Student: How does a binder grip a site built largely from glycine-rich loops, where exposed backbone lies among aromatic rings and charged side chains? The target is a putative bacterial gamma-glutamylcyclotransferase.

Target sequence: MTDRLFVYGSLAPGRPNAHVLAEVPGTWEAATVRGALRQQGWGAAIGYPGIVVDEGGDEVAGFVFSSDELGAHWAHLDQFEGEGYVRMLVPAKLETGAIVQAYIYALSGNDLSQNPSGGG

Starting minibinder: GFEERLRRFLEFLDFAADNPEEFVRFLLELEREGELAAFLQAQKEEFFSLRRAGNPEEKEELERRMERAMNRLMKNPEFRRIVEEYMYP

Computed backbone of the complex, before any changes:
């Protein structure tokens, strides 16, 4: 089964955490996901630097990694990225214009997705 | 135990906030030695481990101290580069 992971930072080839995916065979394609990077006012209360997914937002550039072996590695990847992120499916647009579903590590508990007064 | 780990981590955050240029020089030395990615990962893991275990007041203090440290560090262009290169998934 082929799964996809969209990366937008240090997990990409040649980047500081590329070793995390180095043993997983697969292919890389340039892509975008819609959302916003949290680059200002980052407090520990909203987690580590990362994307807030927003289908109405701007395109965030990155790469889709596709592999038949990602299923065996999700637990390790989830542990590496940690509880400051949630792994979720999002539409990613490839350079061809094709839309594929890919997992992404996005901020959890972000104010865009949370409502303290019982928003459920 | 937890209380000692929390105290040490809060002191670490205070050092970074109070001495941002010295802290960035330390990070740049770790980068030169190829150790920066592992160091940042270890700090991320410790932060969330402590926050998960802490009571509401301890969580709030961790978050406040981290925010203070990050706000001070983000004024430094080399730290902003480190964030961009090392800290996004």
């Amino acid at each position: 089964m082929t799964d996809r992971l969209f990366v937008y930072g240090s997990l990409a080839p040649g980047r500081p955490n590329a070793h995390v995916l180095a043993e997983v065979p697969g292919t890389w394609e340039a892509a975008t996901v819609r959302g916003a990077l949290r680059q200002q006012g980052w407090g520990a209360a909203i987690g580590y630097p990362g994307i807030v997914v927003d289908e109405g937002g701007d395109e965030v550039a990155g790469f889709v990694f596709s592999s038949d072996e990602l299923g065996a590695h999700w637990a390790h990847l989830d542990q590496f990225e940690g509880e400051g992120y949630v792994r979720m499916l999002v539409p990613a647009k490839l350079e061809t214009g094709a839309i594929v579903q890919a997992y992404i590590y996005a901020l959890s508990g972000n104010d865009l997705s949370q409502n303290p007064s019982g928003g459920g | 135990g937890f209380e000692e780990r929390l105290r040490r981590f809060l002191e670490f955050l205070d050092f970074a906030a109070d001495n941002p240029e010295e802290f960035v020089r330390f990070l740049l030395e770790l980068e030169r030695e190829g150790e920066l990615a592992a160091f940042l990962q270890a700090q991320k893991e410790e932060f969330f481990s402590l926050r998960r275990a802490g009571n509401p007041e301890e969580k709030e203090e961790l978050e406040r101290r981290m925010e203070r440290a990050m706000n001070r560090l983000m004024k430094n262009p080399e730290f902003r580069r480190i964030v961009e290169e090392y800290m996004y998934p």

Tutor: It has to cover greasy surface while offering partners to the polar groups it buries. At the start, the binder's third helix lies against target F80, E81 and E83, while its fifth helix and tail reach target S10, P16 and P49. Every structure and outcome here is computed, and none is measured.

Student: Each round is compared with the best design so far, the incumbent. What do the binder swaps N19E and R51H do?

Tutor: They are predicted to improve binding, and the pair becomes the incumbent. Position 19, in a loop, has no lasting contact either way. In the third helix, R51 only grazes target A44, whereas H51 rests on target I46, which binder F48 now reaches too. A compact ring may suit that nonpolar spot, though the swaps are not tested apart.

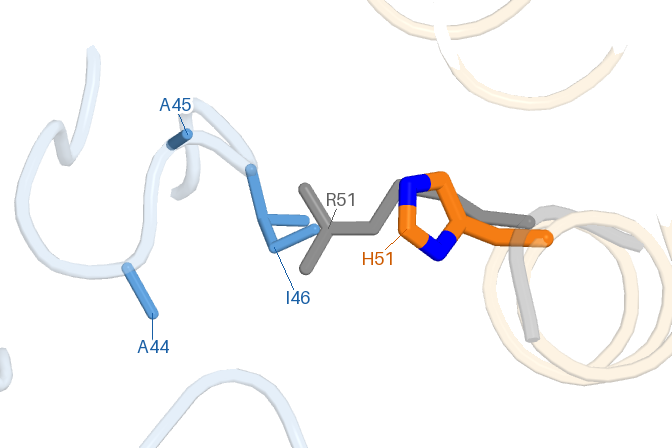
R51H near target A44, A45 and I46, with the old side chain gray, the new one orange and target residues blue. Only one of the repeated predictions is pictured each time, with dashes for its possible hydrogen bonds; the text counts only contacts that most of the models share.

Student: What about E85K with Y88R?

Tutor: Predicted affinity decreases. In the fifth helix, K85 leans on target P16 but loses the backbone hydrogen bond to target R15. In the tail, R88 keeps the bonds to target S10 but no longer covers target G50. A charged chain probably fits less well than a ring beside target L37 and P49.

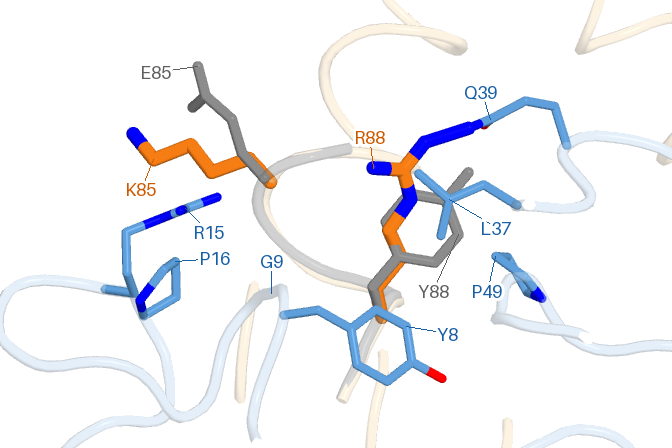
Y88R and E85K, with target Y8, R15, P16, L37 and P49.

Student: And R52M, E84K and Y86Q together?

Tutor: That design is expected to be a much weaker binder, with no reliable placement on the target. The swaps remove binder R52's salt bridge to target E83 and binder Y86's ring on target P16, while E84 only brushes target R15. Either loss could matter.

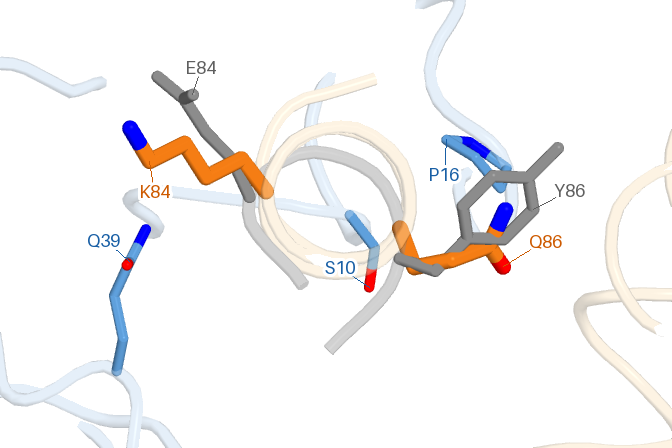
E84K and Y86Q near target S10, P16 and Q39, with the variant laid onto the earlier design's pose.

Student: How does K44E fare with R52M?

Tutor: The calculation strongly disfavors it and finds no convincing pose. Binder K44 normally lies on target Y48, hydrogen-bonds to the backbone of target F80 and E81, and pairs with that glutamate's charge. The swaps strip both salt bridges from the third helix and add an acid, which this acidic patch would likely repel.

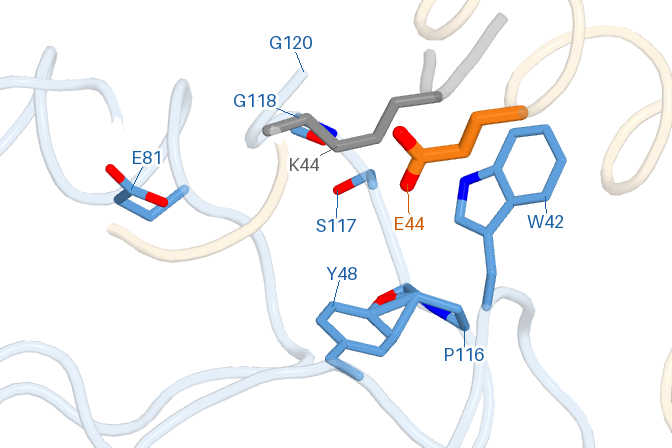
K44E, with target W42, Y48 and E81.

Student: What happens with E85Q and Y86F?

Tutor: The pair is predicted to bind more weakly. F86 still sits on target P16, but Q85 lacks the backbone bond to target R15, and binder H51 leaves target I46. The missing negative charge or the missing hydroxyl could be responsible.

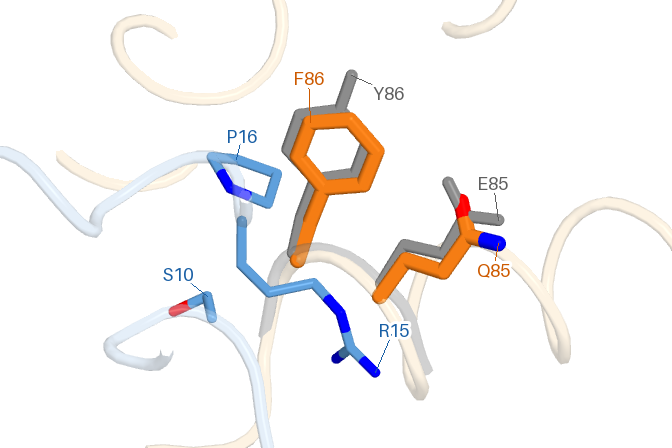
Y86F and E85Q beside target S10, R15 and P16.

Student: Suppose we take F48H and M87L.

Tutor: These are predicted to impair binding. Binder F48 spreads across target I46, E83 and G84, and H48 trades that for packing and a hydrogen bond with target Y48. L87 keeps target P49 but loses methionine's contact with target Y48. Binder F47 and H51 also leave target I46, so lost nonpolar cover may outweigh the new bond.

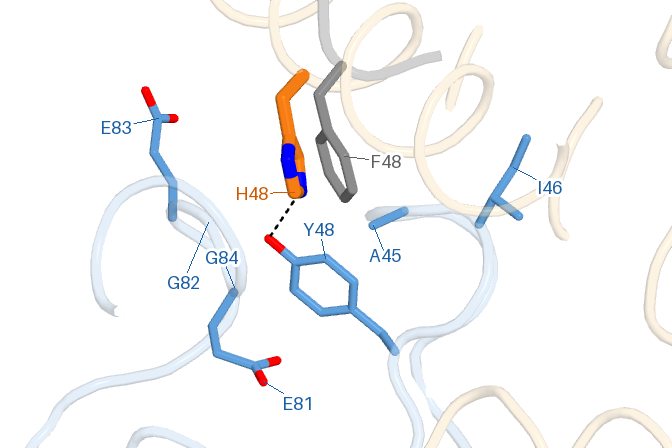
F48H among target I46, Y48, E83 and G84.

Student: What comes of K44R with F48L?

Tutor: Predicted affinity decreases sharply. R44 preserves lysine's hydrogen bonds and salt bridge, so the contacts show no obvious fault there. L48 touches target Y48 and E83 but gives up target I46 and G84. A flat ring may lie better along this backbone than a branched chain, although arginine's bulk could also contribute.

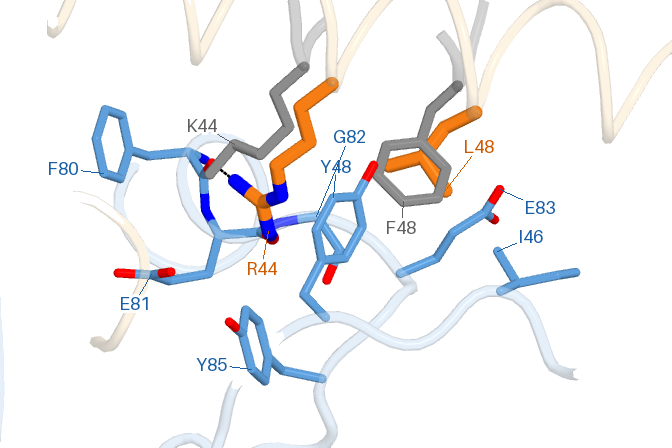
K44R and F48L, with target I46, Y48, F80, E81 and E83.

Student: How about Q41Y and H51V?

Tutor: The calculation disfavors them. In the third helix, Y41 still meets target F80 but loses glutamine's hydrogen bond to its backbone. V51, perhaps too short, lets go of target I46. The salt bridge from binder K44 to target E81 disappears as well.

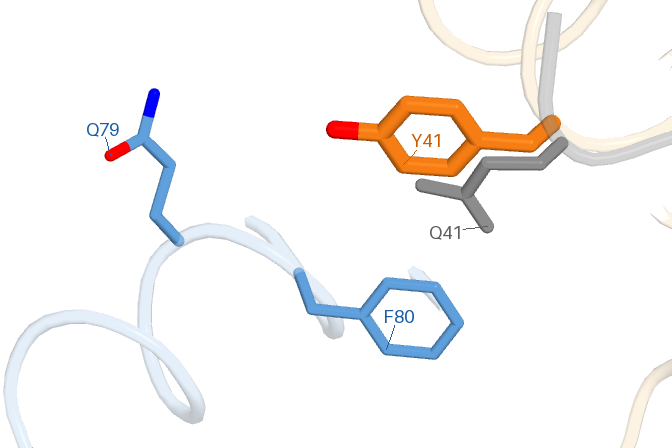
Q41Y beside target Q79 and F80.

Student: What is the call on K44Q, M87Q and Y88W?

Tutor: They are predicted to impair binding severely, and no trustworthy pose emerges. Glutamine cannot replace K44's charge, and it makes position 87 polar where methionine lies on target Y48 and P49. Tryptophan may crowd the space that binder Y88 fills. Any of these could contribute.

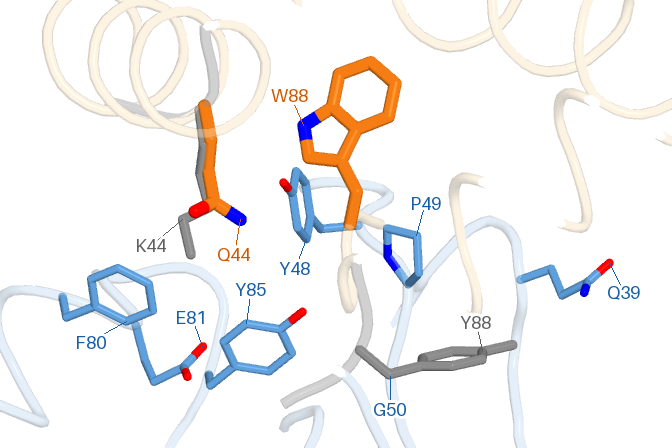
Y88W and K44Q near target Y48, P49, G50 and E81, with the variant laid onto the earlier design's pose.

Student: And Y86L with M87D?

Tutor: A far weaker binder is expected, again without a dependable pose. Leucine removes the ring from target P16, and aspartate puts a charge where methionine covers target Y48 and P49. Burying that charge would probably be costly.

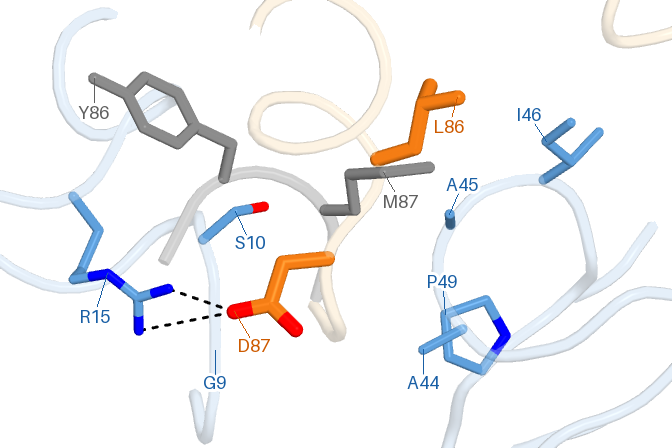
M87D and Y86L, with target S10, R15, I46 and P49.

Student: What do E85H, Y86W and Y88F give?

Tutor: A large decrease in predicted affinity. H85 exchanges the backbone bond to target R15 for packing on it and target P16. W86 stays on that proline, and F88 retains tyrosine's contacts while adding target Q39. Binder F47 leaves target I46, but the contacts do not explain so large a drop.

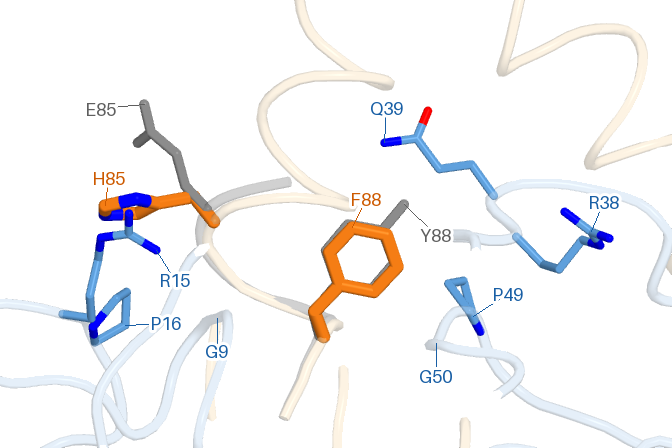
Y88F and E85H, with target R15, P16, Q39, P49 and G50.

Student: Where do E84D and Y86R lead?

Tutor: The design is predicted to bind much more weakly. D84 remains at the fringe, R86 still touches target P16, and binder V83 loses target Q39. Those changes look modest, but arginine may be a poor substitute for a ring against proline, especially near the positive target R15.

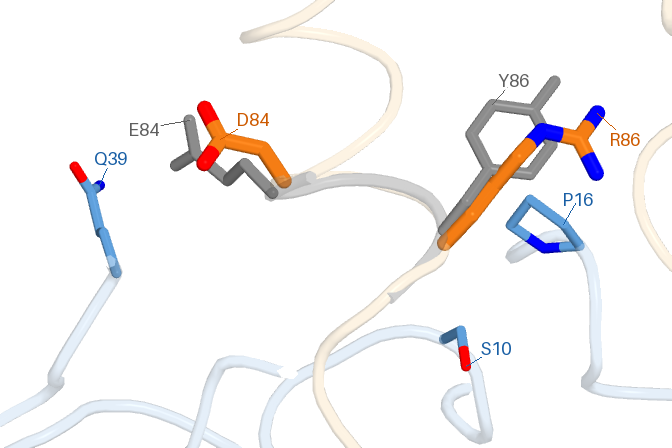
Y86R and E84D near target S10, P16 and Q39.

Student: What about F48Y and R65K?

Tutor: Predicted affinity is essentially unchanged, so the incumbent stays. Binder Y48 keeps target E83 and G84 and gains target G82, but both it and binder H51 leave target I46. Gains and losses may cancel. Position 65, in the fourth helix, makes no lasting contact with either side chain.

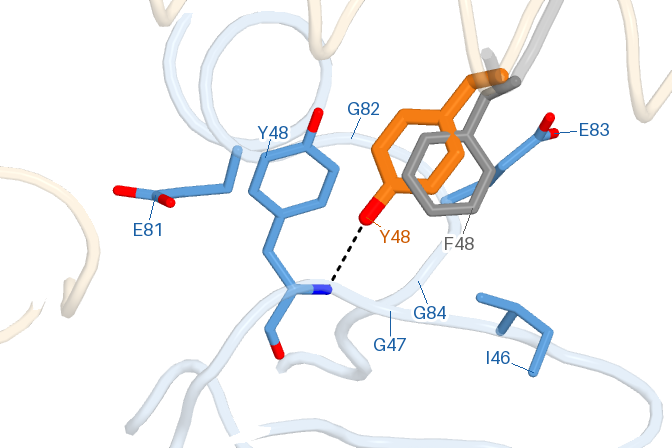
F48Y, with target I46, G82, E83 and G84.

Student: How do R52Q, E67G and Y86W fare?

Tutor: They are heavily disfavored by the calculation, which cannot place the binder with confidence. Glutamine forfeits the salt bridge to target E83, and tryptophan enlarges the ring at target P16. Binder E67 only skims target W42, but glycine could loosen the fourth helix. The causes cannot be separated.

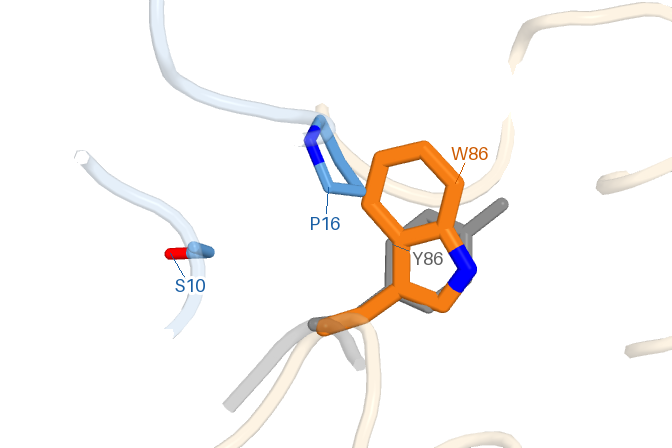
Y86W near target S10 and P16, with the variant laid onto the earlier design's pose.

Student: And E45M with F48Y?

Tutor: Predicted affinity increases, and this becomes the incumbent. Binder Y48 lies along target G82, E83 and G84, now with a hydrogen bond to the G84 backbone. E45 has no lasting contact, while M45 lightly touches target Q79, F80 and G82. Since F48Y makes no net difference alongside R65K, methionine may matter, perhaps by removing an acid near the target's glutamates.

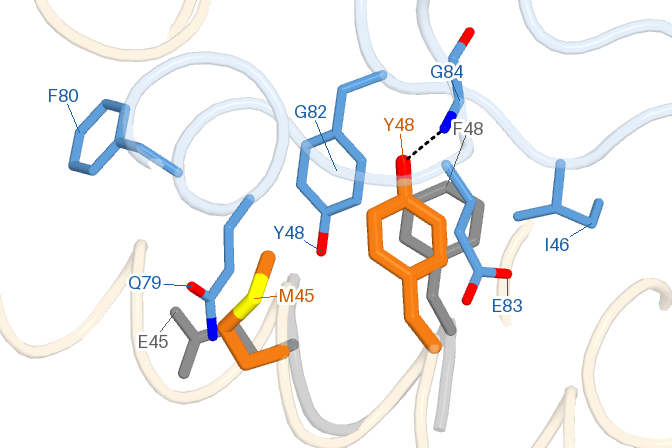
F48Y and E45M, with target Q79, F80, G82, E83 and G84.

Student: What follows from Q41R, N71G and R80N?

Tutor: Much weaker binding is predicted. R41 bonds to the backbone of target Q79 and F80, but binder K44 loses its own bond to target F80. G71 gives up asparagine's hydrogen bond to target Q40 and may destabilize the fourth helix. Binder position 80 just grazes target Q39 either way.

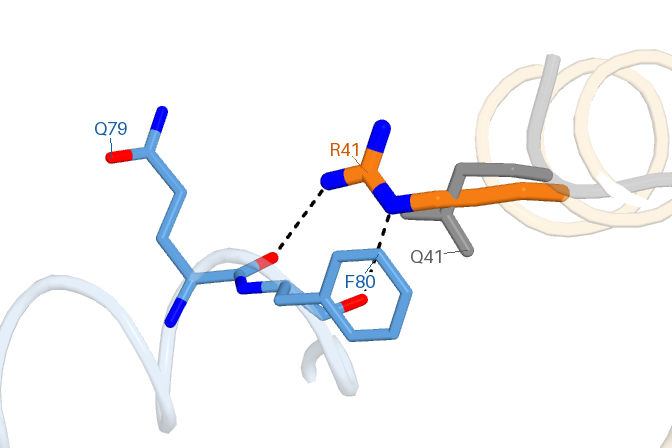
Q41R beside target Q79 and F80.

Student: How does the set E67R, E84L and E85Y do?

Tutor: It is favored by the calculation and becomes the incumbent. R67 lies on target I46, where glutamate only skims target W42. Positions 84 and 85 lose their backbone bonds to target R15, but binder Y85 packs against target R15 and P16. Binder F47, H51 and M66 also gain contacts with target Y48, A44 and I46, respectively. Broader packing plausibly outweighs the lost bonds, though no single swap can take the credit.

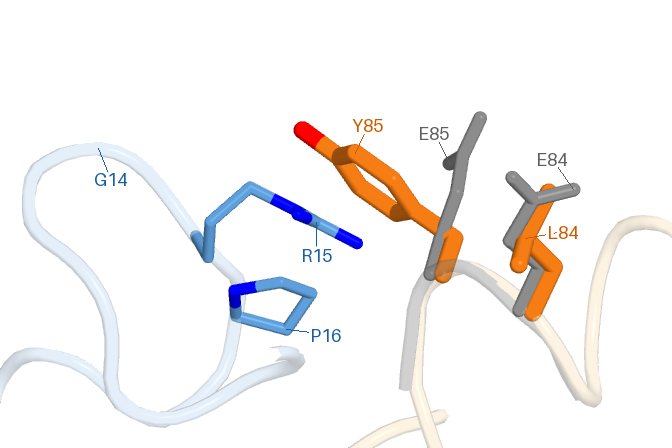
E85Y and E84L, with target G14, R15 and P16.

Student: What about A37K and F47Q?

Tutor: The result is expected to be a far weaker binder. In the third helix, K37 gains hydrogen bonds to target P16 and N17, which alanine only brushes, but Q47 loses phenylalanine's packing on target A44, I46 and Y48. The binder shifts, and its Q41 and K44 lose their bonds to target F80. Either the new bonds or the missing ring could drive that move.

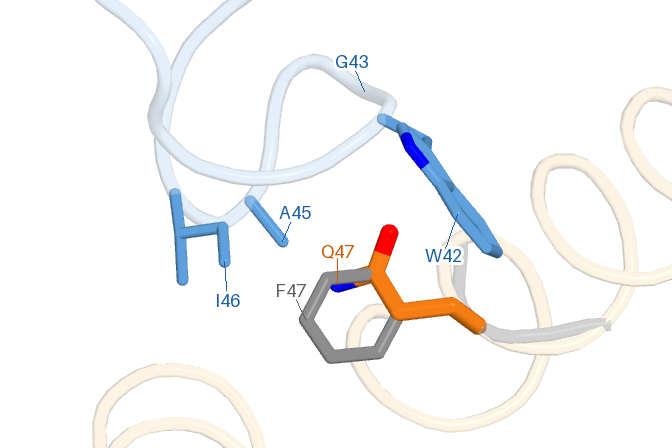
F47Q near target W42, G43, A45 and I46, with the old binder laid onto the new pose.

Student: So which design is best overall?

Tutor: The one carrying N19E, R51H, E45M, F48Y, E67R, E84L and E85Y. It is predicted to bind far more tightly than the start, with a confidently modelled interface.

Final sequence: GFEERLRRFLEFLDFAADEPEEFVRFLLELEREGELAAFLQAQKMEFYSLHRAGNPEEKEELERRMRRAMNRLMKNPEFRRIVLYYMYP

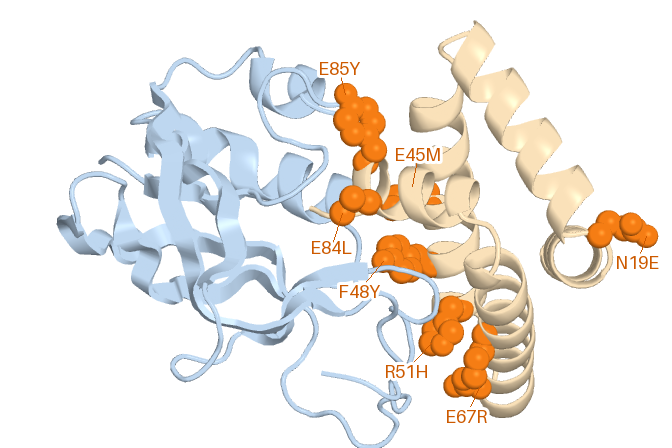
The final complex, with the target pale blue, the binder pale orange and the side chains that differ from the start as orange spheres.

Student: What does this target want from a binder?

Tutor: The predictions favor lysine at binder 44 and arginine at 52, facing target E81 and E83, with glutamine at 41 bonding to the target F80 backbone. They favor an aromatic ring at binder 48, preferably tyrosine with methionine at 45, along target G82 to G84. Binder F47, H51, M66 and R67 cover the loop around target A44 and I46, while binder N71 bonds to target Q40.

At the binder's C-terminal end, they favor tyrosines at 85 and 86 against target P16, methionine at 87 on target Y48 and P49, and tyrosine at 88 among target Y8, L37, P49 and G50. The tail's backbone bonds to target S10, and binder P89 nestles by target Y85 and Y105.

Because the swaps come in groups, these preferences are inferences. They argue against removing the positive charges at binder 44 and 52, putting polar side chains at 47 or 87, adding glycine to the fourth helix, or assuming that another aromatic can replace tyrosine at 86 or 88.